The surface this binder comes to cover is a patch of helices and loops on the G domain of FeoB, the Fe(2+) transporter of Escherichia coli. Nonpolar side chains lie there alongside acidic residues and exposed backbone.

Target sequence: KLTIGLIGNPNSGKTTLFNQLTGSRQRVGNWAGVTVERKEGQFSTTDHQVTLVDLPGTYSLTTISSQTSLDEQIACHYILSGDADLLINVVDASNLERNLYLTLQLLELGIPCIVALNMLDIAEKQNIRIEIDALSARLGCPVIPLVSTRGRGIEALKLAIDRYKAN

Starting binder, a helical miniprotein of 69 residues: SEDEIFDELVDVMRNSDEKYLRKFAKRFEKLRENGMSSEELIRKISNIIKFREKFEDTEDYRKIKKILQ

Structure prediction before any mutation:
Amino acid sequence: KLTIGLIGNPNSGKTTLFNQLTGSRQRVGNWAGVTVERKEGQFSTTDHQVTLVDLPGTYSLTTISSQTSLDEQIACHYILSGDADLLINVVDASNLERNLYLTLQLLELGIPCIVALNMLDIAEKQNIRIEIDALSARLGCPVIPLVSTRGRGIEALKLAIDRYKAN
Amino acid sequence: SEDEIFDELVDVMRNSDEKYLRKFAKRFEKLRENGMSSEELIRKISNIIKFREKFEDTEDYRKIKKILQ
């Protein structure tokens, strides 16, 4: 059994990936003490039954003050809760530098992460070329390309989850 | 030594009332078994404490901060 947190910048395609993975097997509630929607869903890999928790979209994990946005506070509290065995960080390939800021913060905390690299079709149209293997090596975590409209890459993502030894 | 510091930190984390610290202790022990240096693991623990400091200041966090100094 695995619990996985799904995190990424607003508009990174995180919600689409959540729905692609979980289908109709979703529950909706609120984060403790606030009226921000909390979505959970379930899906299976070959080796695991996965509970997927959809975190609010956030740009950074700033630890500083009450001026930190509510969405960021919720994400930070969840990450620090220890409930997730692994994070999937959805990264918009067309805006890579901005999206990777969050990724680097997660990795500095030593949290097991898989990067789901989204919007590659948009990046290609903008003449942005990403060397997947080189990026993965620089980050020290798996980077899985997604092709959003066909669900391509979902099986590779599930395989990466099984290969990642959470526990 | 760094190995001794790591062992002391993990002992505090493993026995913590906080689920978060217990899970990180388990994860970091596995990382050392797989070859990650105690120095790097101590840095990760320090980063976690700095990140968490805003939200809570519990006895376990105070113990960890004292060991890191």

All structures and outcomes here are computed, and none was measured in an experiment. Each trial makes one or more swaps in the running best, which at first is the starting binder.

What does Arg27→Phe in the binder's second helix do together with Lys44→Arg in its third? The starting binder has no reliable placement on FeoB, so neither old residue has known partners.

Prediction: The pair is predicted to be neutral. The design fares as poorly as before and remains unplaced, so the starting binder stays the running best.

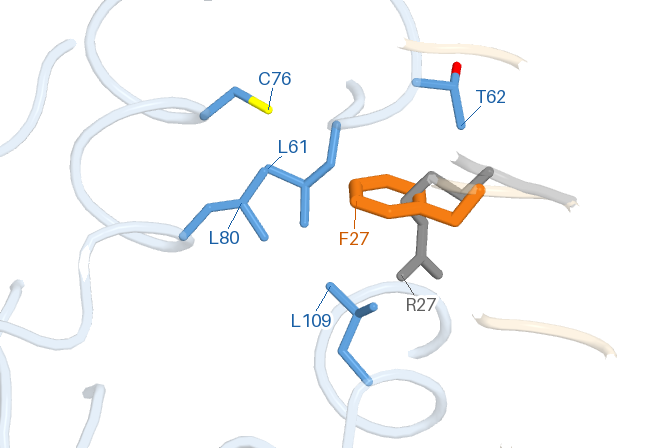
Arg27→Phe near target Leu61, Leu80 and Leu109, with the old binder laid onto the new pose, the old side chain gray, the new one orange and target residues blue. These views use one predicted model apiece and draw its polar contacts as dashes; the text counts only contacts that most of the models share.

How does Lys54→Val fare? This third-helix lysine has no contacts that can be trusted.

Prediction: Predicted affinity stays about the same. Trading a long, charged side chain for a short, branched one leaves the binder's position uncertain, and the swap is not kept.

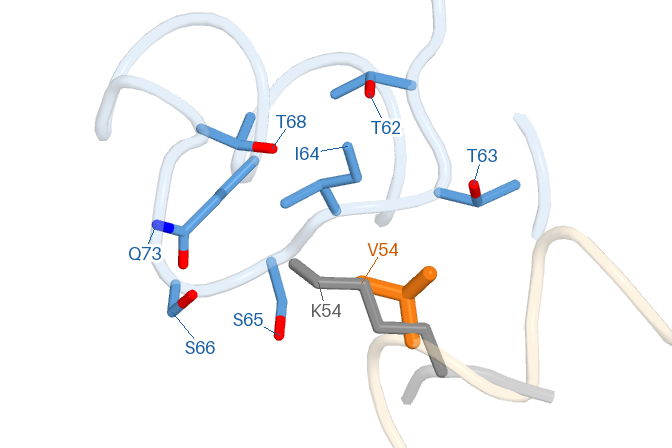
Lys54→Val beside target Thr62, Thr63 and Ile64.

What follows from combining Arg52→Tyr, Glu56→Ala and Arg62→Lys? These binder residues sit in the third helix, a loop and the fourth helix, respectively, all without established partners.

Prediction: There is no predicted gain or loss. Removing two charges and exchanging a third yields no dependable complex, and the running best is unchanged.

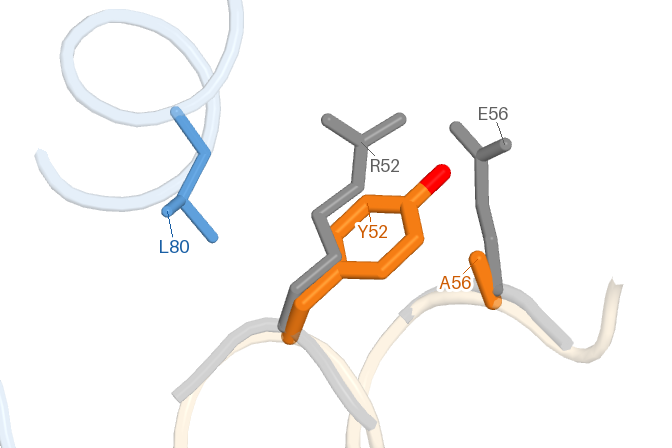
Arg52→Tyr and Glu56→Ala, shown with target Leu80.

What about Lys30→Thr in the second helix, with Asn47→Trp and Lys54→Thr in the third? What the old residues touch is unknown.

Prediction: The predicted effect is neutral. Even with a large aromatic ring added and two lysines gone, the binder finds no definite site, and the swaps are dropped.

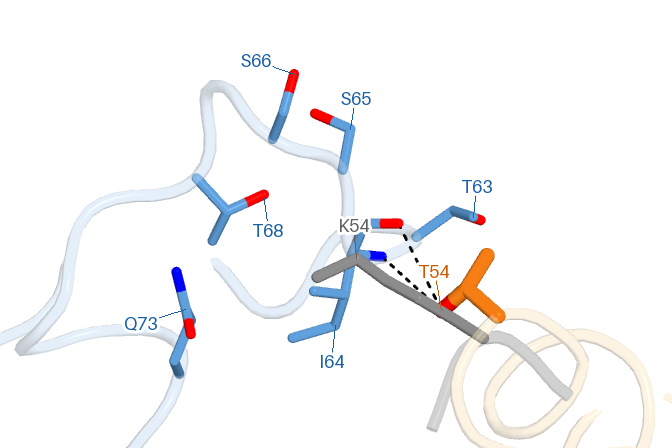
Lys54→Thr near target Thr63, Ile64 and Ser65.

Does Tyr20→Lys change anything? The tyrosine lies in the second helix, with no assignable target contact.

Prediction: Predicted affinity remains just as poor. A flexible positive side chain in place of the ring does not settle the binder, so the tyrosine stays.

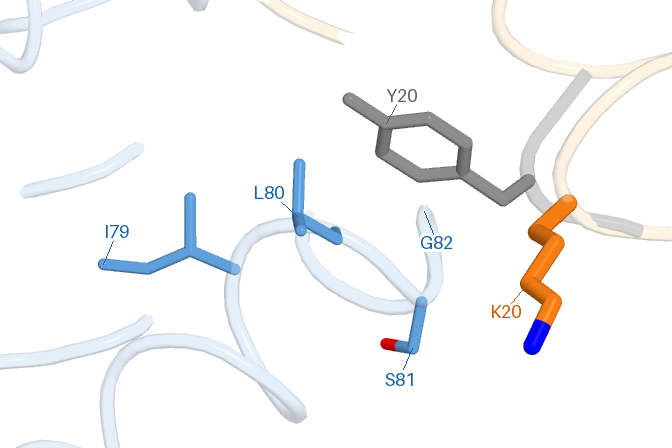
Tyr20→Lys alongside target Leu80, Ser81 and Gly82.

What happens when Arg27→Phe is paired with Lys54→Leu? Neither old residue, in the second and third helices, has a defined partner.

Prediction: This combination is predicted to be neutral and is set aside. Nonpolar side chains generally help when they have a matching surface to bury against, and no convincing fit appears here.

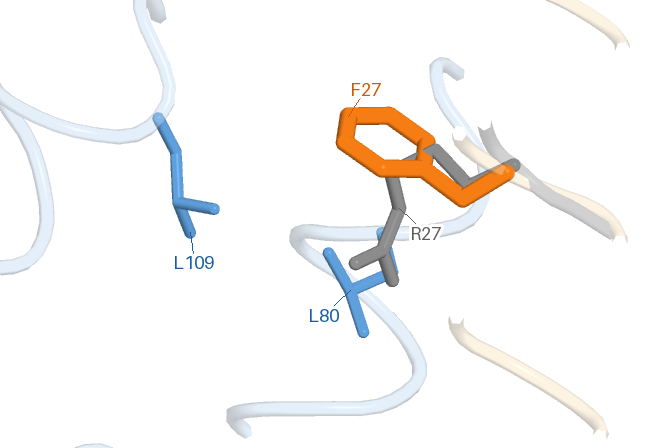
Arg27→Phe near target Leu80 and Leu109, with the old binder overlaid on the new pose.

What is the effect of Lys30→Arg? The contacts of this second-helix lysine are undetermined.

Prediction: The swap is predicted neither to stabilize nor to destabilize the complex. It preserves the positive charge, the placement remains doubtful, and the starting binder carries on.

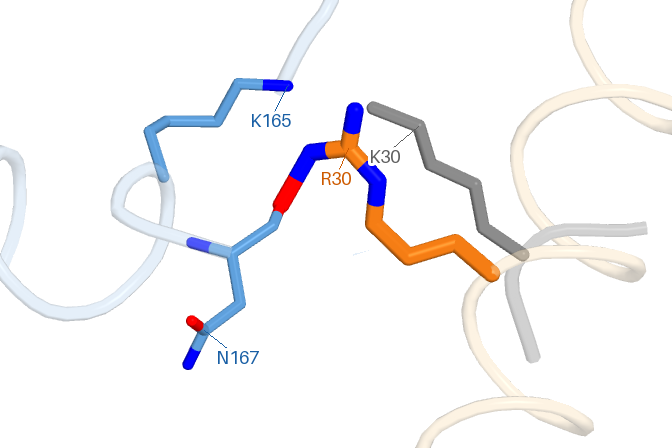
Lys30→Arg with target Lys165 and Asn167.

How does the design respond to Lys44→His in the third helix? The lysine cannot be matched to any target residue in the running best.

Prediction: Predicted affinity is little changed. The shorter, mostly uncharged histidine brings no trustworthy interface and is not retained.

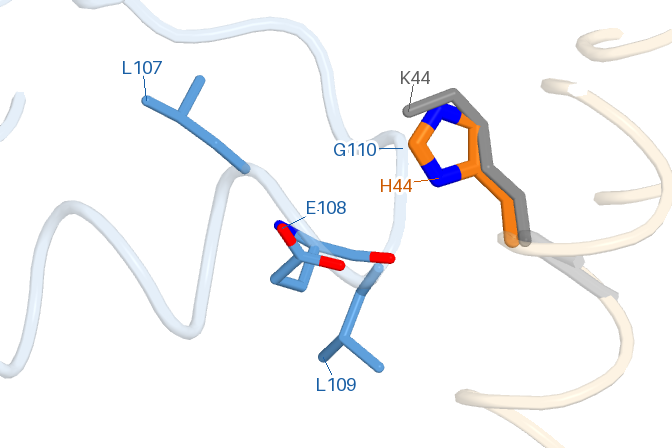
Lys44→His beside target Leu107, Glu108, Leu109 and Gly110.

What comes of Lys54→Pro in the third helix with Lys65→Leu in the fourth? Both lysines lack known partners.

Prediction: There is a slight predicted gain, and both swaps enter the running best. The binder now has a discernible placement, with its Pro54 resting against target Thr63 and Ile64, while its Leu65 makes no consistent target contact. Proline's compact, rigid ring may suit that target loop or reshape the binder's helix. Because the swaps arrive together, this trial cannot divide the credit.

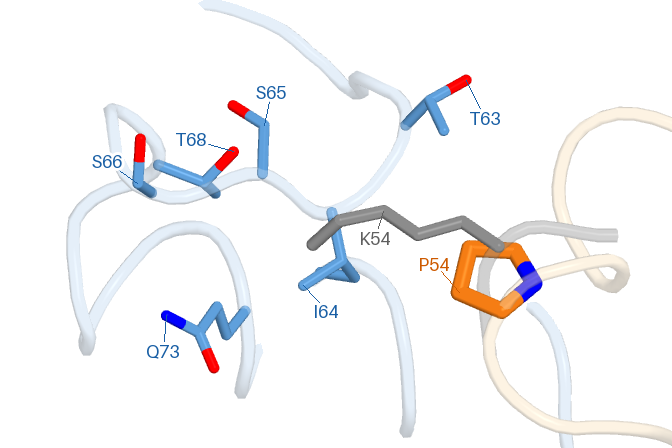
Lys54→Pro next to target Thr63, Ile64 and Ser65.

What if the second helix takes Lys23→Thr, Phe24→Val and Arg27→Tyr? Lys23 lies against target Gly82 and forms a salt bridge with Asp85, and Phe24 meets target Ile111. Arg27 hydrogen-bonds to the backbone of target Ala84 and touches Pro112.

Prediction: Predicted affinity decreases, and the swaps are discarded. The binder's placement becomes uncertain again. Losing the salt bridge, the phenyl ring or the arginine's hydrogen bond could each be responsible.

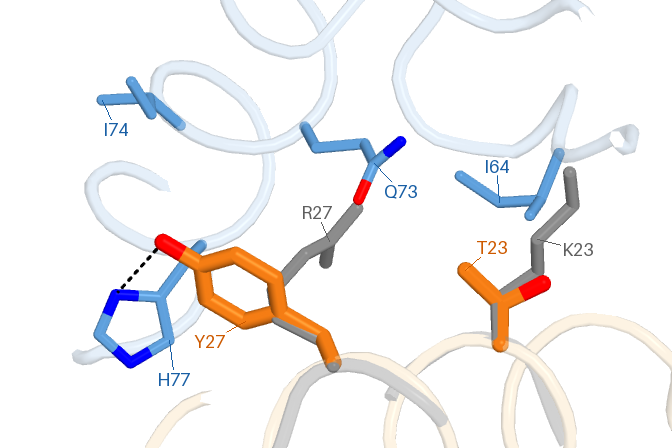
Arg27→Tyr and Lys23→Thr near target Ile64, Gln73, Ile74 and His77, with the old binder superimposed on the new pose.

How do Tyr20→Leu and Arg52→Met fare together? Tyr20, in the second helix, leans on target Ser81. Arg52, in the third, lies against target Leu80 and hydrogen-bonds to its backbone.

Prediction: The pair is predicted to be deleterious and is not kept. No reliable interface remains to inspect. Methionine cannot supply arginine's side-chain hydrogen bond, and leucine lacks tyrosine's flat face, so either change may contribute.

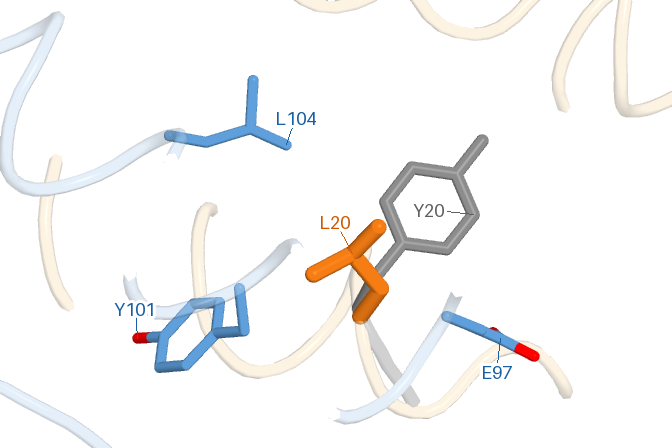
Tyr20→Leu near target Glu97, Tyr101 and Leu104, with the old binder laid onto the new pose.

What does Phe51→Leu do? From the third helix, the phenylalanine reaches a largely nonpolar cluster made of target Leu61, Thr62, Leu80 and Leu109.

Prediction: Predicted affinity increases, and Leu51 joins the running best. It touches the same target residues, so the contacts alone do not explain the gain. A smaller, more adaptable aliphatic side chain may nest among the target's leucines more comfortably than a rigid ring.

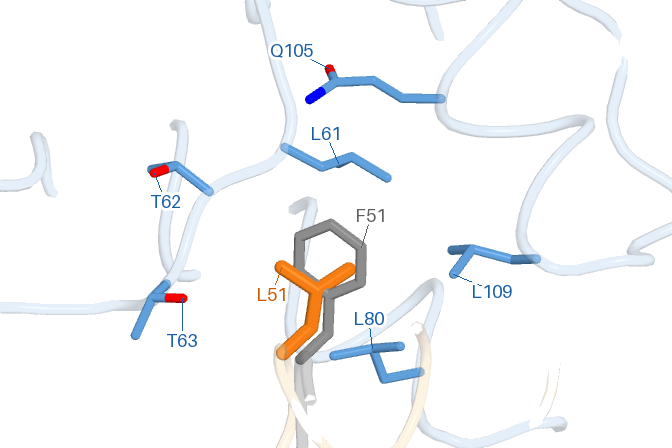
Phe51→Leu among target Leu61, Thr62, Leu80 and Leu109.

What about Tyr20→Arg on its own? The second-helix tyrosine still rests on target Ser81.

Prediction: The predicted effect is negative, and the tyrosine stays. With arginine, the binder no longer has a clear position on the target. The aromatic ring probably helps seat this helix, which also fits the loss in the trial containing Tyr20→Leu. The neutral Tyr20→Lys swap was made in a binder with no settled placement to lose.

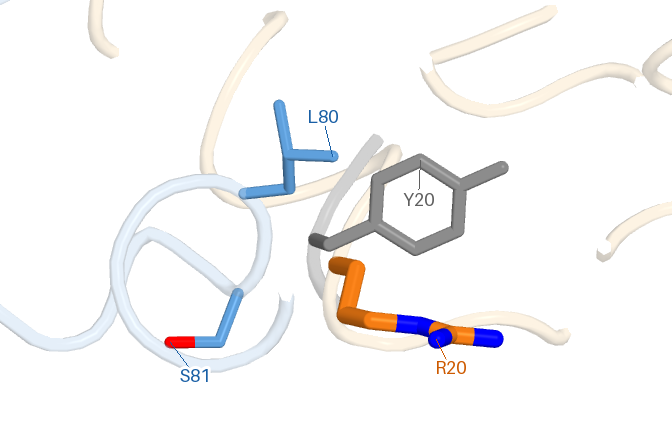
Tyr20→Arg beside target Leu80 and Ser81.

What is the result of Pro54→Gln? The third-helix proline sits against target Thr63 and Ile64.

Prediction: The swap is predicted to destabilize the complex, so proline is retained. Glutamine keeps both contacts and adds hydrogen bonds to the backbone of target Thr62 and Ile64. Elsewhere, binder Lys23 gains a hydrogen bond to the backbone of target Gly82, and binder Phe55 meets target Cys76. However, binder Leu51 loses target Leu61 and Thr62, and binder Arg52 trades its bond to the target's Leu80 backbone for one to His77.

The added hydrogen bonds apparently do not repay the disturbed packing. Since valine, threonine and leucine at binder position 54 brought no predicted gain in earlier trials, proline's particular shape may be what counts.

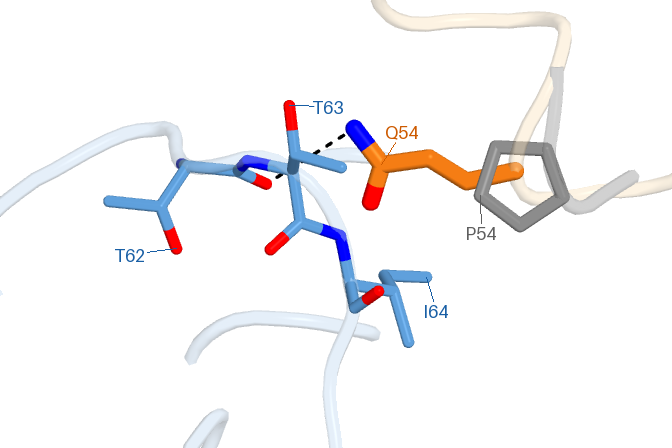
Pro54→Gln with target Thr62, Thr63 and Ile64.

What happens with Arg27→Trp and Leu31→Tyr in the second helix, plus Ile48→Val in the third? Arg27 bonds to the backbone of target Ala84 and touches Pro112. Leu31 only grazes target Gly110, and Ile48 contacts target Leu80 and Leu109.

Prediction: There is a large predicted gain, and all three swaps pass into the running best. Trp27 spreads across target Asp85, Ile111 and Pro112. Tyr31 lies on target Gly110 and hydrogen-bonds to its backbone, while Val48 keeps only target Leu109. Binder Lys19 now reaches target Gly82, and binder Lys23 bonds to the backbone of target Gly82 and Ala84.

Broad rings plausibly suit these target loops, where glycine leaves the backbone accessible and isoleucine and proline offer nonpolar surface. The share due to each swap is not resolved.

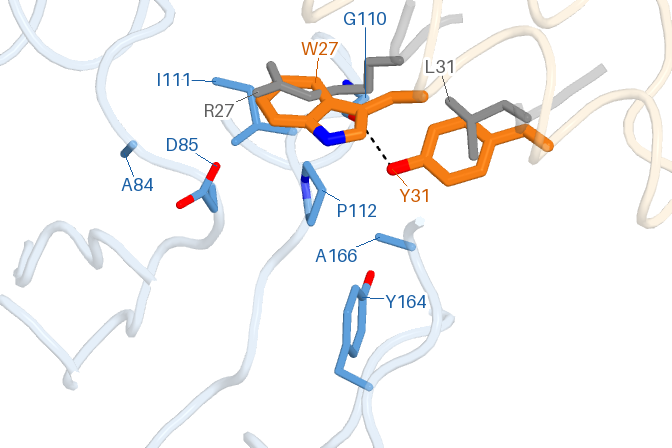
Arg27→Trp and Leu31→Tyr near target Asp85, Gly110, Ile111 and Pro112.

How does the second helix take Phe24→His with Trp27→Arg? Phe24 touches target Leu80 and Ile111, and Trp27 covers target Asp85, Ile111 and Pro112.

Prediction: Predicted affinity decreases, and the running best stands. His24 hydrogen-bonds to the backbone of target Leu80 but gives up the phenylalanine's packing. Arg27 returns to the target's Ala84 backbone and Pro112, leaving neither position on target Ile111.

Binder Lys23 exchanges its backbone bonds for a salt bridge with target Asp83, and binder Lys19 leaves target Gly82. Binder Asn47 and Lys50 pick up contacts with target Glu108 and Thr63, respectively. Reduced nonpolar burial is a likely cause of the loss, though neither swap is tested alone.

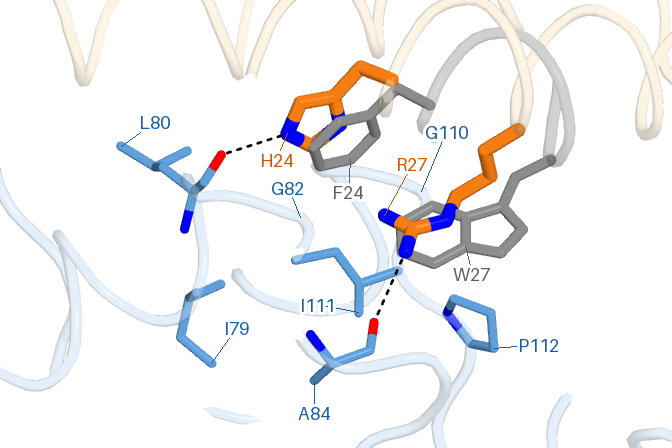
Trp27→Arg and Phe24→His with target Leu80, Ala84, Ile111 and Pro112.

What does Trp27→Arg do alongside Arg52→Met? The tryptophan spans target Asp85, Ile111 and Pro112, while the third-helix arginine touches target Leu80 and bonds to its backbone.

Prediction: The outcome is a predicted loss, and neither swap is kept. Arg27 touches only target Pro112, and Met52 stays against target Leu80 without the hydrogen bond. Binder Lys19 loses target Gly82, and binder Lys23 loses its links to target Ala84 and Asp85. New contacts from binder Asn47 to target Glu108 and from binder Lys50 to target Thr63 seem not to compensate. Both swaps appear in other unfavorable combinations, which suggests, without isolating either, that the broad ring and the backbone bond are useful.

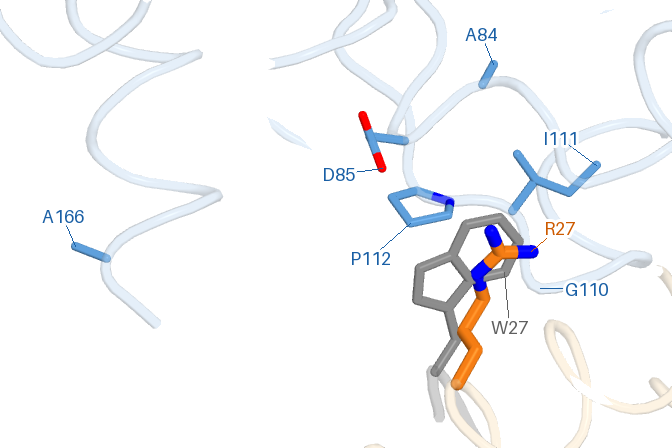
Trp27→Arg near target Asp85, Ile111 and Pro112.

Which design is best overall? It is the one carrying Arg27→Trp, Leu31→Tyr, Ile48→Val, Phe51→Leu, Lys54→Pro and Lys65→Leu. Its predicted gain over the starting binder is large, although the modelled interface is only moderately certain.

Final sequence: SEDEIFDELVDVMRNSDEKYLRKFAKWFEKYRENGMSSEELIRKISNVIKLREPFEDTEDYRKILKILQ

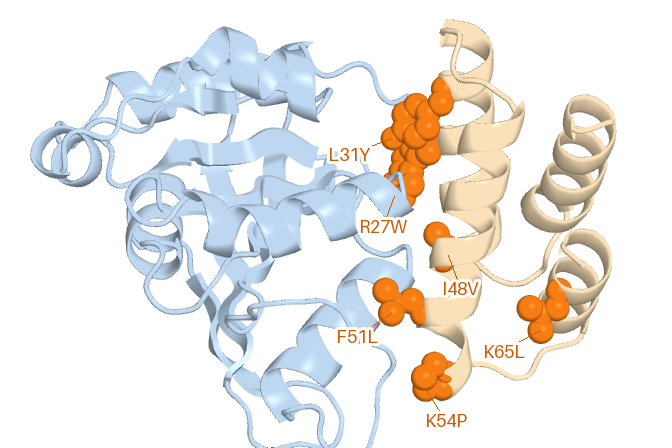
The whole final complex, with the target pale blue, the binder pale orange and side chains that differ from the start as orange spheres.

What does this target want from a binder? The predictions favor two helices that cover its nonpolar patches and hydrogen-bond to the backbone around them. On the binder's second helix, they favor aromatic side chains: Tyr20 on target Ser81, Phe24 on target Leu80 and Ile111, Trp27 over target Ile111 and Pro112, and Phe28 and Tyr31 on target Gly110. Binder Lys19 and Lys23 supply positive charges for target Asp83 and Asp85.

On the third helix, they favor compact nonpolar residues: Leu51 in the target's leucine cluster, Val48 on target Leu109, and Pro54 against target Thr63 and Ile64. Next to these, binder Phe55 meets target Ile64 and His77, while binder Lys44, Asn47 and Arg52 bond to the backbone of target Leu107, Glu108 and Leu80, respectively.

Single swaps support binder Tyr20, Leu51 and Pro54 most directly, and the other preferences rest on combined swaps or modelled contacts. The predictions argue against replacing the second helix's rings with small, polar or charged side chains, restoring phenylalanine at binder position 51, or giving up the backbone bond of binder Arg52. They also caution against adding hydrogen bonds at the expense of nonpolar packing.